The target is a replication initiator protein A C-terminal domain-containing protein from Bacillota.

Target sequence: MWGISCTNFSPAEIETQNRDLVKHADEFLTDPESGWEVFLEPEAIQLLSFWCRTPQQMRRFIRIILNAKNNLEKEHQALRVKINLGDDTLKPLITKTLRRYFNVLRSNEKHVKDVENYLYGTMTNLFGIYWNKLAGAKYRAQHSEEFKNQGVISD

Starting binder sequence: MKRSVALLVAIMEEHAERAGIPGLRVILRFLRRLIARASPEERADYEQAYELFEREAERRIAEERRRRQ

This is the structural model for those sequences.
């Protein structure tokens, strides 16, 4: 795995770099003025930083996660349910999913090309499960608004 | 640029792609805070990152101006 000095950095050097990244990325993602849809907990950032050797890999992995979310929303766009990546129940699920994903890669995978498709499929499955939760919540909210006054609620 | 900063920039870049110009302003504000508290060694990397996002913000503002014309 990464700790085998794939990049000629010692494990200690990699750990220090990851710690700095995790600290500042967490500060960035949780900035109260940001309005971001925060989706990466510190552990998720750490998992990505151990695997991604380059900024290009980091961007690509984050892009795949975001694309999985966006494509799922587009597939179900008629229901107009958006996934809030900053939701406090979703973020731990993303972390657990990424932990499992990288454990699978570490244990038996050598397929760099399949790595990206595997990530996309993994995240699509997670977001699909979560989307169903949001759809239920939105349906209840819409029914509440539509139910208030049927003679007045025509929108 | 130190690897930790480059990876931070990568995270910021993907957020900027979704968040648009208001998001870039948040990134620039955050980087300014990092610069203010950074050691001299760290400051140069954060300043470089700031310039990258400032240029990107200028590019997106110019693109939006073209679309409105």
């Amino acid at each position: 795995m990464w700790g085998i000095s794939c990049t000629n950095f010692s494990p200690a050097e990699i750990e220090t770099q990851n710690r700095d990244l995790v600290k500042h990325a967490d500060e960035f993602l949780t900035d109260p003025e940001s309005g971001w849809e925060v989706f990466l907990e510190p552990e998720a950032i750490q998992l990505l930083s151990f695997w991604c050797r380059t900024p290009q890999q980091m961007r690509r992995f984050i892009r795949i996660i975001l694309n999985a979310k966006n494509n799922l929303e587009k597939e179900h766009q008629a229901l107009r349910v958006k996934i809030n990546l900053g939701d406090d129940t979703l973020k731990p699920l993303i972390t657990k999913t990424l932990r499992r994903y990288f454990n699978v890669l570490r244990s038996n995978e050598k397929h760099v090309k399949d790595v990206e498709n595997y990530l996309y499929g993994t995240m699509t499955n997670l977001f699909g499960i979560y989307w169903n939760k949001l759809a239920g919540a939105k349906y209840r909210a819409q029914h509440s608004e539509e139910f208030k006054n049927q003679g007045v609620i025509s929108d | 640029m130190k690897r930790s900063v480059a990876l931070l920039v990568a995270i910021m870049e993907e957020h900027a792609e979704r968040a648009g110009i208001p998001g870039l302003r948040v990134i620039l504000r955050f980087l300014r805070r990092l610069i203010a508290r950074a050691s001299p060694e760290e400051r140069a990397d954060y300043e470089q990152a700031y310039e990258l996002f400032e240029r990107e913000a200028e590019r997106r503002i110019a693109e939006e101006r073209r679309r409105r014309q």

Every structure and binding outcome here is a computed prediction, not a measurement.

We begin with L7Y, in the binder's first helix, where the leucine rests against the target's L21 and M58. The variant is predicted to bind more tightly. Tyrosine keeps those neighbors, extends to the target's S49, C52, T54 and P55, and hydrogen bonds to the backbone of C52, R53 and T54. A longer side chain with a polar tip probably fills space that leucine leaves empty. We carry L7Y forward.

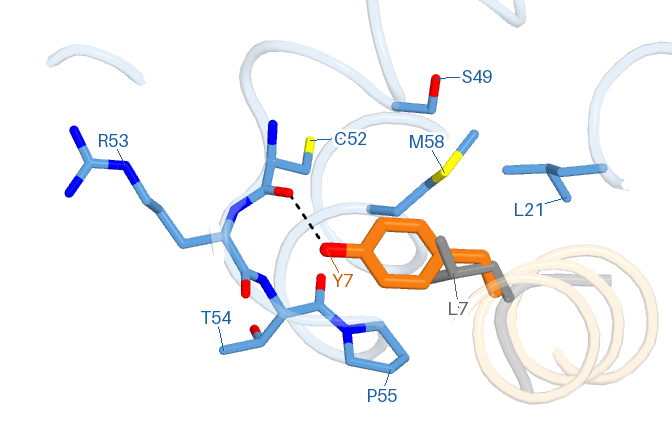
L7Y is shown with the old side chain in gray, the new one in orange, and target residues including L21, C52, P55 and M58 in blue. Throughout, dashed lines are the polar contacts of just the one model drawn; the discussion ignores those that don't recur across predictions.

The next step is M12I+F30Y. M12, in the first helix, and F30, in the second, both lean on the target's F28, and F30 also touches its E27. Predicted affinity is far lower, and no reliable bound structure emerges. Either a branched side chain or an added hydroxyl might disturb the fit around F28, but we cannot say which.

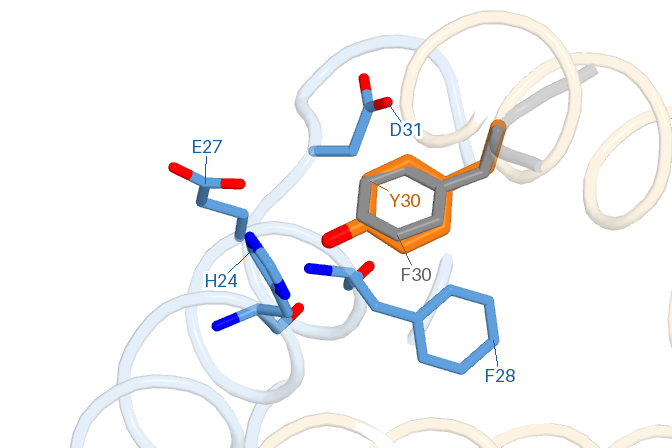
F30Y is laid onto the earlier pose, beside the target's E27 and F28.

Now take R3N+E14Q, both in the first helix. R3 hydrogen bonds with the target's Q17, N18 and S49, while E14 lies against its I62 and forms salt bridges with R59 and R63. This design is expected to be a much weaker binder, and its position on the target is uncertain. Asparagine lacks arginine's reach and glutamine lacks glutamate's charge, so either could be responsible.

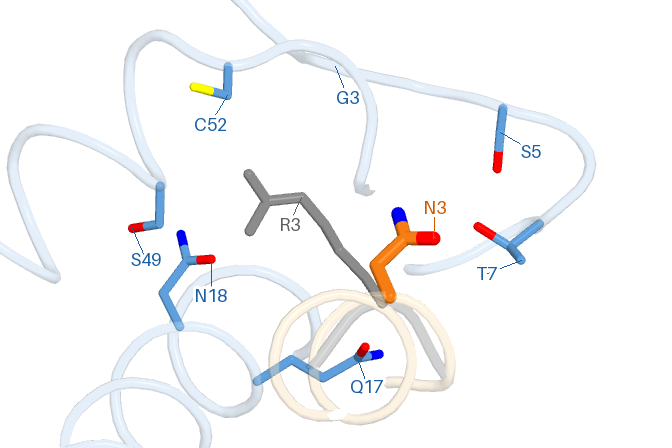
R3N is overlaid on the earlier pose, near the target's Q17, N18 and S49.

With R18L+Y46R, we change an arginine in the first helix that touches the target's L66 and hydrogen bonds to its N67, and a tyrosine in the third helix that hydrogen bonds to its H24. Predicted binding is much weaker. There is no dependable complex to inspect, and although both edits put a hydrogen bond at risk, this step cannot separate them.

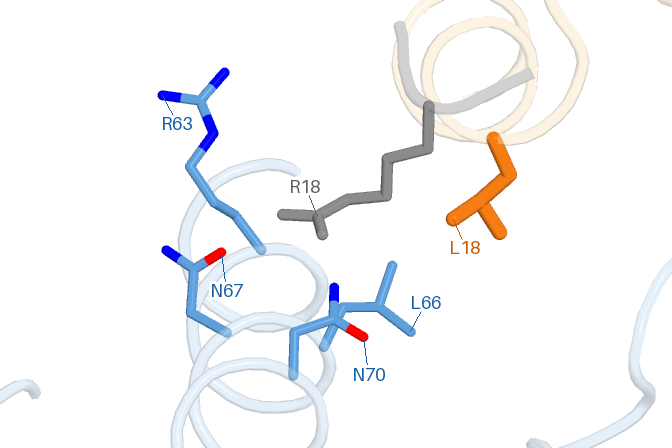
R18L is placed on the earlier pose, with the target's R63, L66, N67 and N70.

In E14M+A19D, the binder's E14 is the partner of the target's R59 and R63, and A19, further along the helix, sits against the target's W36. The result is far inferior by the score. Methionine still touches both arginines but cannot form salt bridges, and aspartate leaves W36 and only grazes the target's S34. Removing a paired charge and adding one beside an aromatic ring could both be costly.

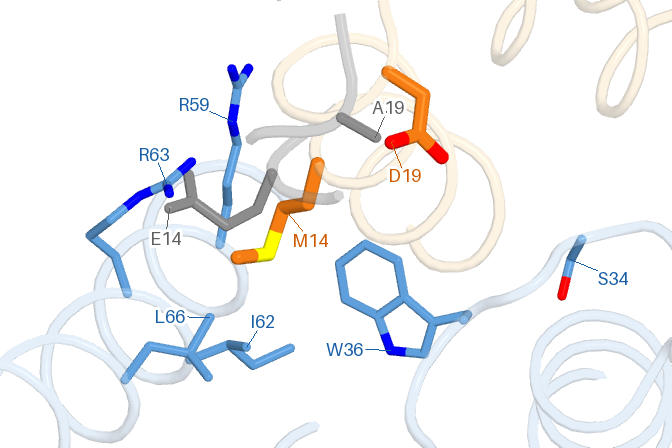
E14M+A19D is shown with the target's S34, W36, R59 and R63.

We move to the second helix for F30L+R33F. F30 covers the target's E27 and F28, and R33 makes a salt bridge with its D31. The design is predicted to bind far more weakly and finds no convincing placement. Leucine offers less surface than an aromatic ring, and phenylalanine cannot balance an acid, so there are two plausible causes.

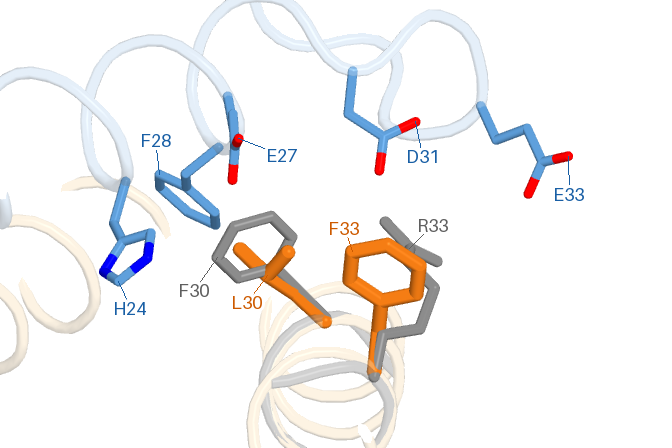
F30L+R33F is laid onto the earlier pose, near the target's E27, F28 and D31.

R3Y+R33V revisits two binder arginines: R3, which hydrogen bonds to the target's Q17, N18 and S49, and R33, which pairs with its D31. Predicted affinity is much lower, with no trustworthy model of the complex. Losing either long, positive side chain may matter, though neither edit is tested alone.

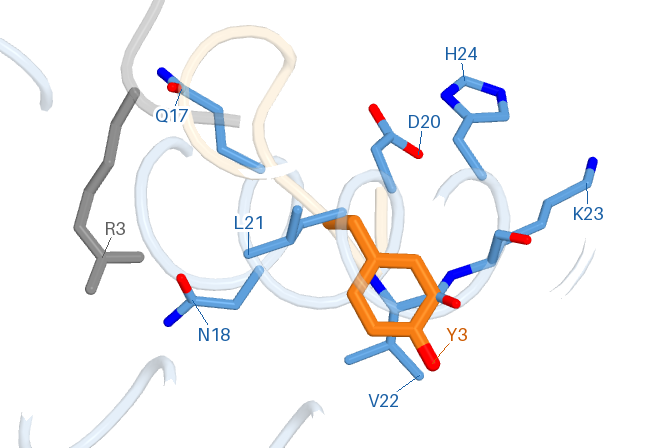
R3Y is overlaid on the earlier pose, with target residues including Q17, N18 and L21.

Next comes I61E, at a position in the third helix that has no lasting contact with the target. Predicted binding is about the same. The glutamate also stays clear of the interface, which probably explains the indifference to its charge. The L7Y design remains the best design so far.

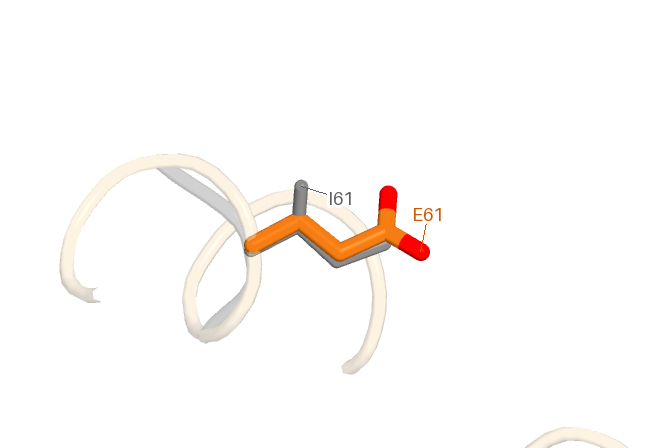
I61E is shown with no target residue close enough to be drawn.

L8H changes a leucine in the first helix that nestles against the target's H24 and A25. We get what is expected to be a far weaker binder, and the modelled complex is unreliable. The likely reason is that this spot suits a nonpolar side chain, and histidine's flat, polar ring is a poor substitute.

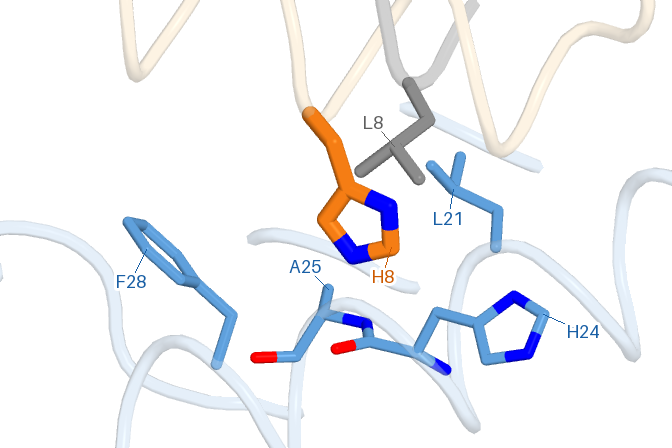
L8H is shown with the target's L21, H24, A25 and F28.

Then we try R18K, at the arginine that contacts the target's L66 and N67. Predicted binding is far weaker than for the best design so far. Lysine loses both contacts and merely brushes the target's W36 and N70, while the binder's I11 and A19 slip off the target's I62 and W36, respectively. The charge is unchanged, so arginine's reach and broad hydrogen bonding head seem to be what count.

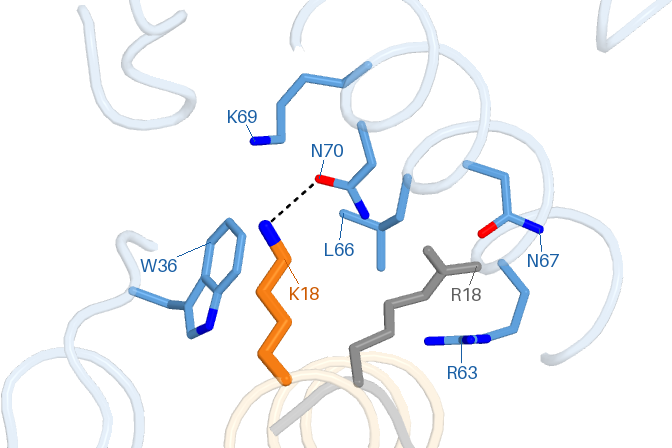
R18K is shown with target residues including W36, L66, N67 and N70.

The following step is R18L alone, replacing that same partner of the target's L66 and N67. It is predicted to bind much more weakly, with no credible bound arrangement. Leucine could in principle lie against L66, but it is short and cannot hydrogen bond to N67. This edit is thus enough for a large loss without Y46R.

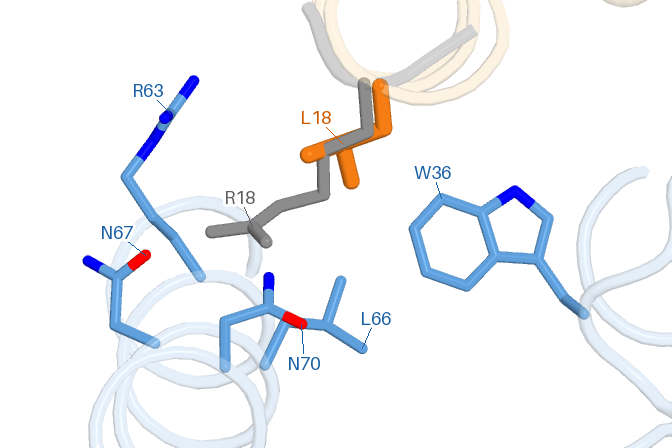
R18L is shown with the target's W36, R63, L66, N67 and N70.

Consider I11V+E13V, in the middle of the first helix. I11 fits against the target's F28, M58 and I62, and E13 forms a salt bridge with its R59. By the score, the pair is far inferior. V11 gains the target's L29 but loses M58, and V13 touches its W2 and R59 without any charge pairing. New contacts appear elsewhere too, but they apparently do not repay the smaller side chain, the lost salt bridge, or both.

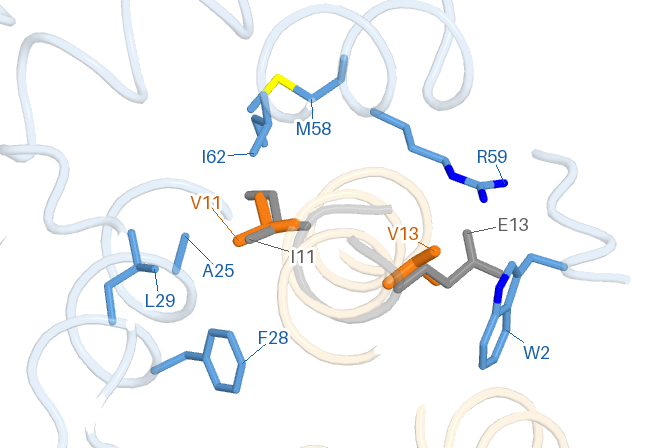
I11V+E13V is shown with target residues including W2, F28, M58, R59 and I62.

Y7T returns to the tyrosine that spans the target's L21, P55 and M58 and bonds to the backbone from C52 to T54. Predicted affinity is lower. Threonine keeps only L21 and M58, much as leucine did, although the binder's R3 picks up backbone bonds to the target's C52 and R53. A hydroxyl seems useful here only on a side chain long enough to deliver it.

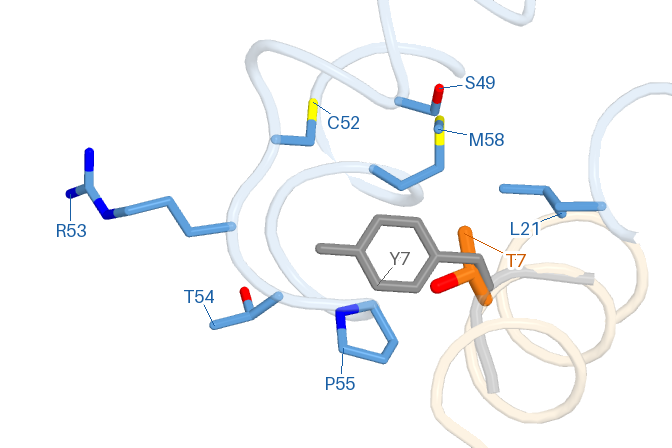
Y7T is shown with target residues including L21, C52, R53, T54 and M58.

Our next step is H15F+A19G, toward the end of the first helix. H15 lies among the target's F28, L29, W36 and F39, and A19 touches its W36. The design is predicted to bind more tightly. Phenylalanine retains F28, L29 and W36, glycine makes no steady contact, and the binder's E17 gains a salt bridge with the target's R63. A nonpolar ring plausibly suits this oily patch better than histidine, though glycine may also help the helix settle. Both edits join L7Y in the best design so far.

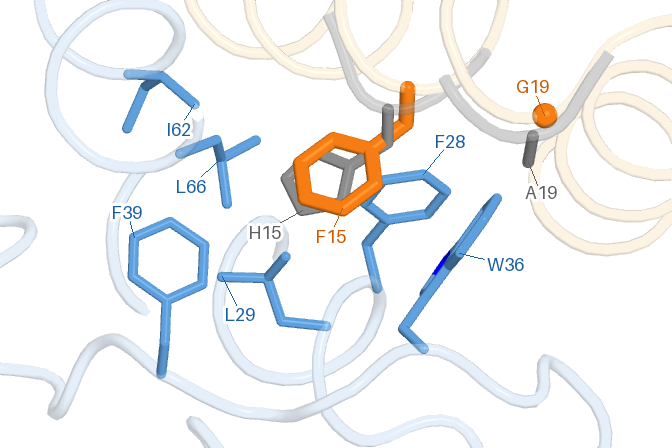
H15F+A19G is shown with target residues including F28, L29, W36 and F39.

From there we make A10I+S39D. A10, in the first helix, touches the target's P55, while S39 sits in a binder loop with no stable target contact. Predicted binding is much weaker. Isoleucine adds the target's R59, aspartate stays out of contact, and the binder's Y7 loses the target's C52. These small shifts do not explain so large a drop.

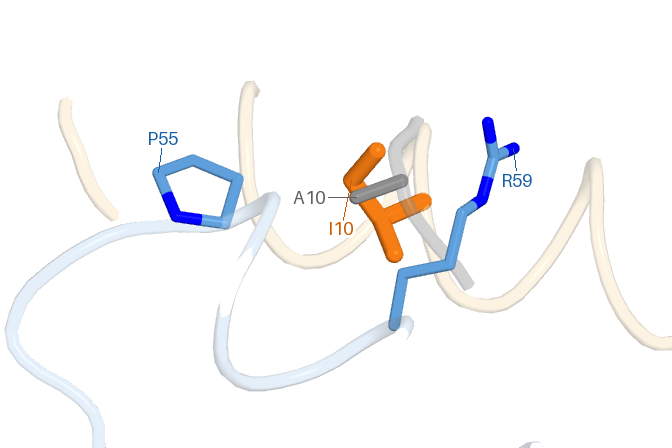
A10I is shown beside the target's P55 and R59.

In I11W+F15P, I11 now rests on the target's M58, and F15 on its F28, L29 and W36. The variant is expected to be a much weaker binder and has no well-defined position on the target. Tryptophan may be too bulky, and proline both removes the aromatic ring and tends to break a helix. Either could spoil the fit.

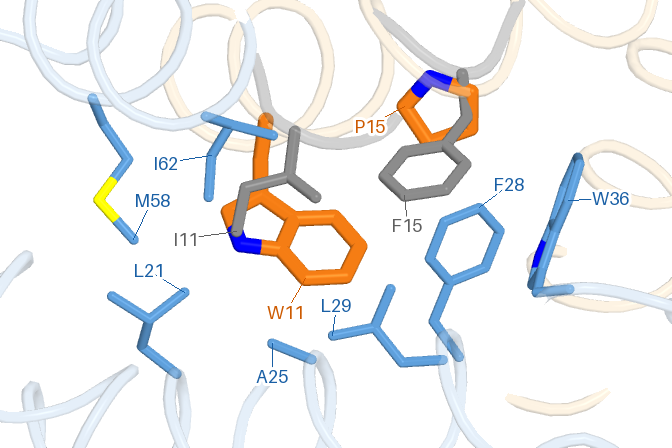
I11W+F15P is laid onto the earlier pose, with target residues including F28, L29, W36 and M58.

A10I+R32E again changes the alanine beside the target's P55, this time with an arginine in the second helix that makes no regular target contact. Predicted affinity is far lower. I10 touches the target's P55 and R59, and E32 stays off the interface. The binder's Y7 loses the target's C52, and E13 no longer lies against its R59. Once more, the contacts leave the size of the loss unexplained.

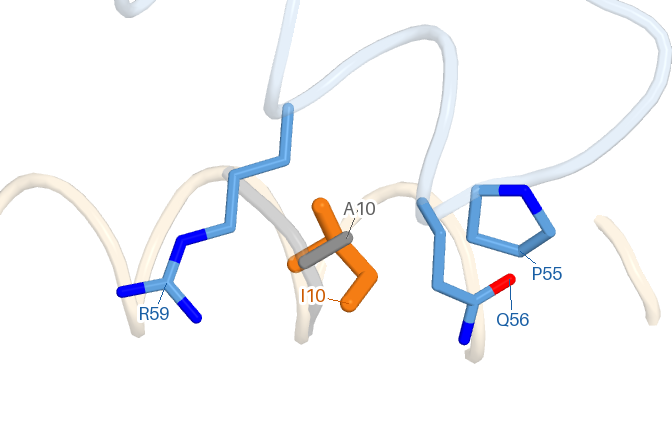
A10I is shown with the target's P55, Q56 and R59.

Now we try A10I+Y46L, pairing the alanine on the target's P55 with the tyrosine that hydrogen bonds to its H24. Predicted binding is stronger. I10 covers the target's P55, Q56 and R59, while L46 has no steady contact. The binder's Y7 gains the target's V22 and A25, and L8 gains its F28, although R3 and Y7 give up some hydrogen bonds.

Perhaps removing the tyrosine lets the first helix reseat and accommodate isoleucine. Since Y46L is not tested alone and A10I fares differently with different partners, neither gets sole credit. We carry both forward.

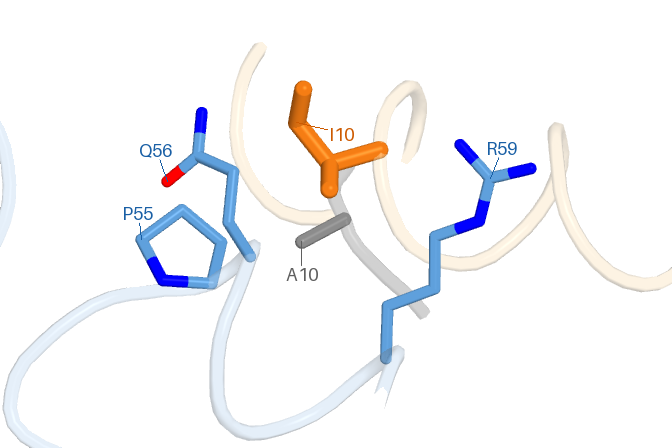
A10I is shown next to the target's P55, Q56 and R59.

In E13A+R18E, E13 holds a salt bridge with the target's R59, while R18 touches its L66 and hydrogen bonds to N67 and the backbone of R63. Against the best design so far, the variant is predicted to bind far more weakly. The binder shifts, with A13 meeting the target's W2 and E18 forming a salt bridge with its R63, while I10, I11 and F15 each lose contact with part of the target. The new charge pair probably cannot replace the interactions given up.

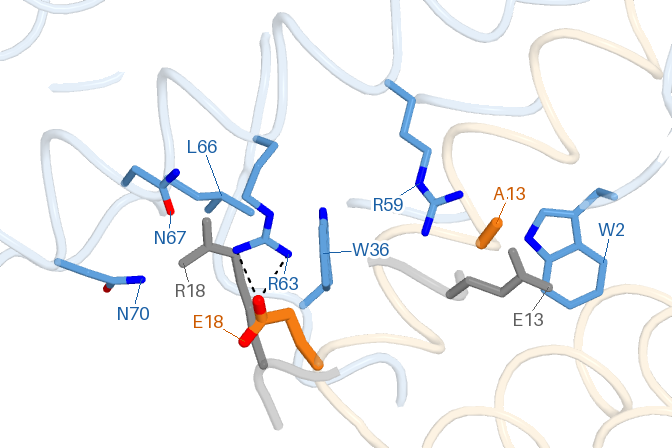
E13A+R18E is shown with target residues including W2, R59, R63, L66 and N67.

The best design overall is therefore L7Y+A10I+H15F+A19G+Y46L. Its predicted affinity is far higher than that of the start, and its interface is modelled with confidence.

Final binder sequence: MKRSVAYLVIIMEEFAERGGIPGLRVILRFLRRLIARASPEERADLEQAYELFEREAERRIAEERRRRQ

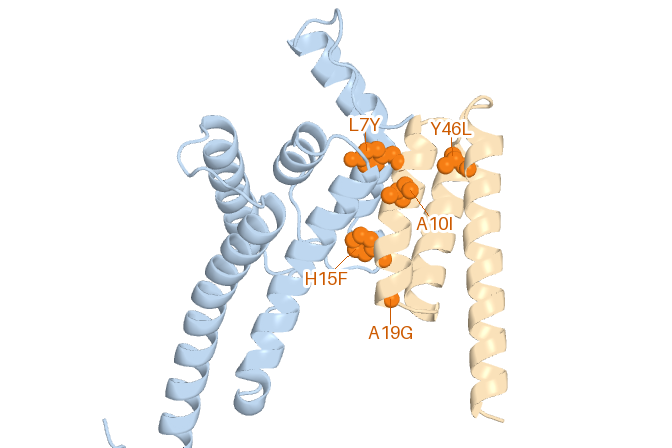
The whole final complex is shown with the target in pale blue, the binder in pale orange, and side chains that differ from the start as orange spheres.

So what does this target want? The predictions favor a first helix with a broad, largely nonpolar face. Tyrosine at binder position 7 does better than leucine or threonine against the target's L21, P55 and M58. Leucine at 8 and isoleucine at 11 continue that face, and phenylalanine at 15, introduced with glycine at 19, meets the target's F28, L29, W36 and I62. Isoleucine at 10 is favored only in the design that also has leucine at 46.

Around that core, the favored design keeps glutamates at 13, 14 and 17, facing the target's R59 and R63, and specifically arginine at 18, reaching its L66 and N67. The binder's M12, I27 and F30 gather around the target's F28, while R33 and R37 pair with its D31 and E27. Apart from R18, these positions are either untested or changed only in pairs, so their individual worth is less certain.

The predictions argue against histidine at 8, threonine at 7, and lysine or leucine at 18, and more tentatively against removing paired charges or putting proline in the binding helix. Distance from the interface is no guarantee of safety either: an acid is tolerated at 61, but designs adding one at 32 or 39 alongside A10I are predicted to bind much more weakly.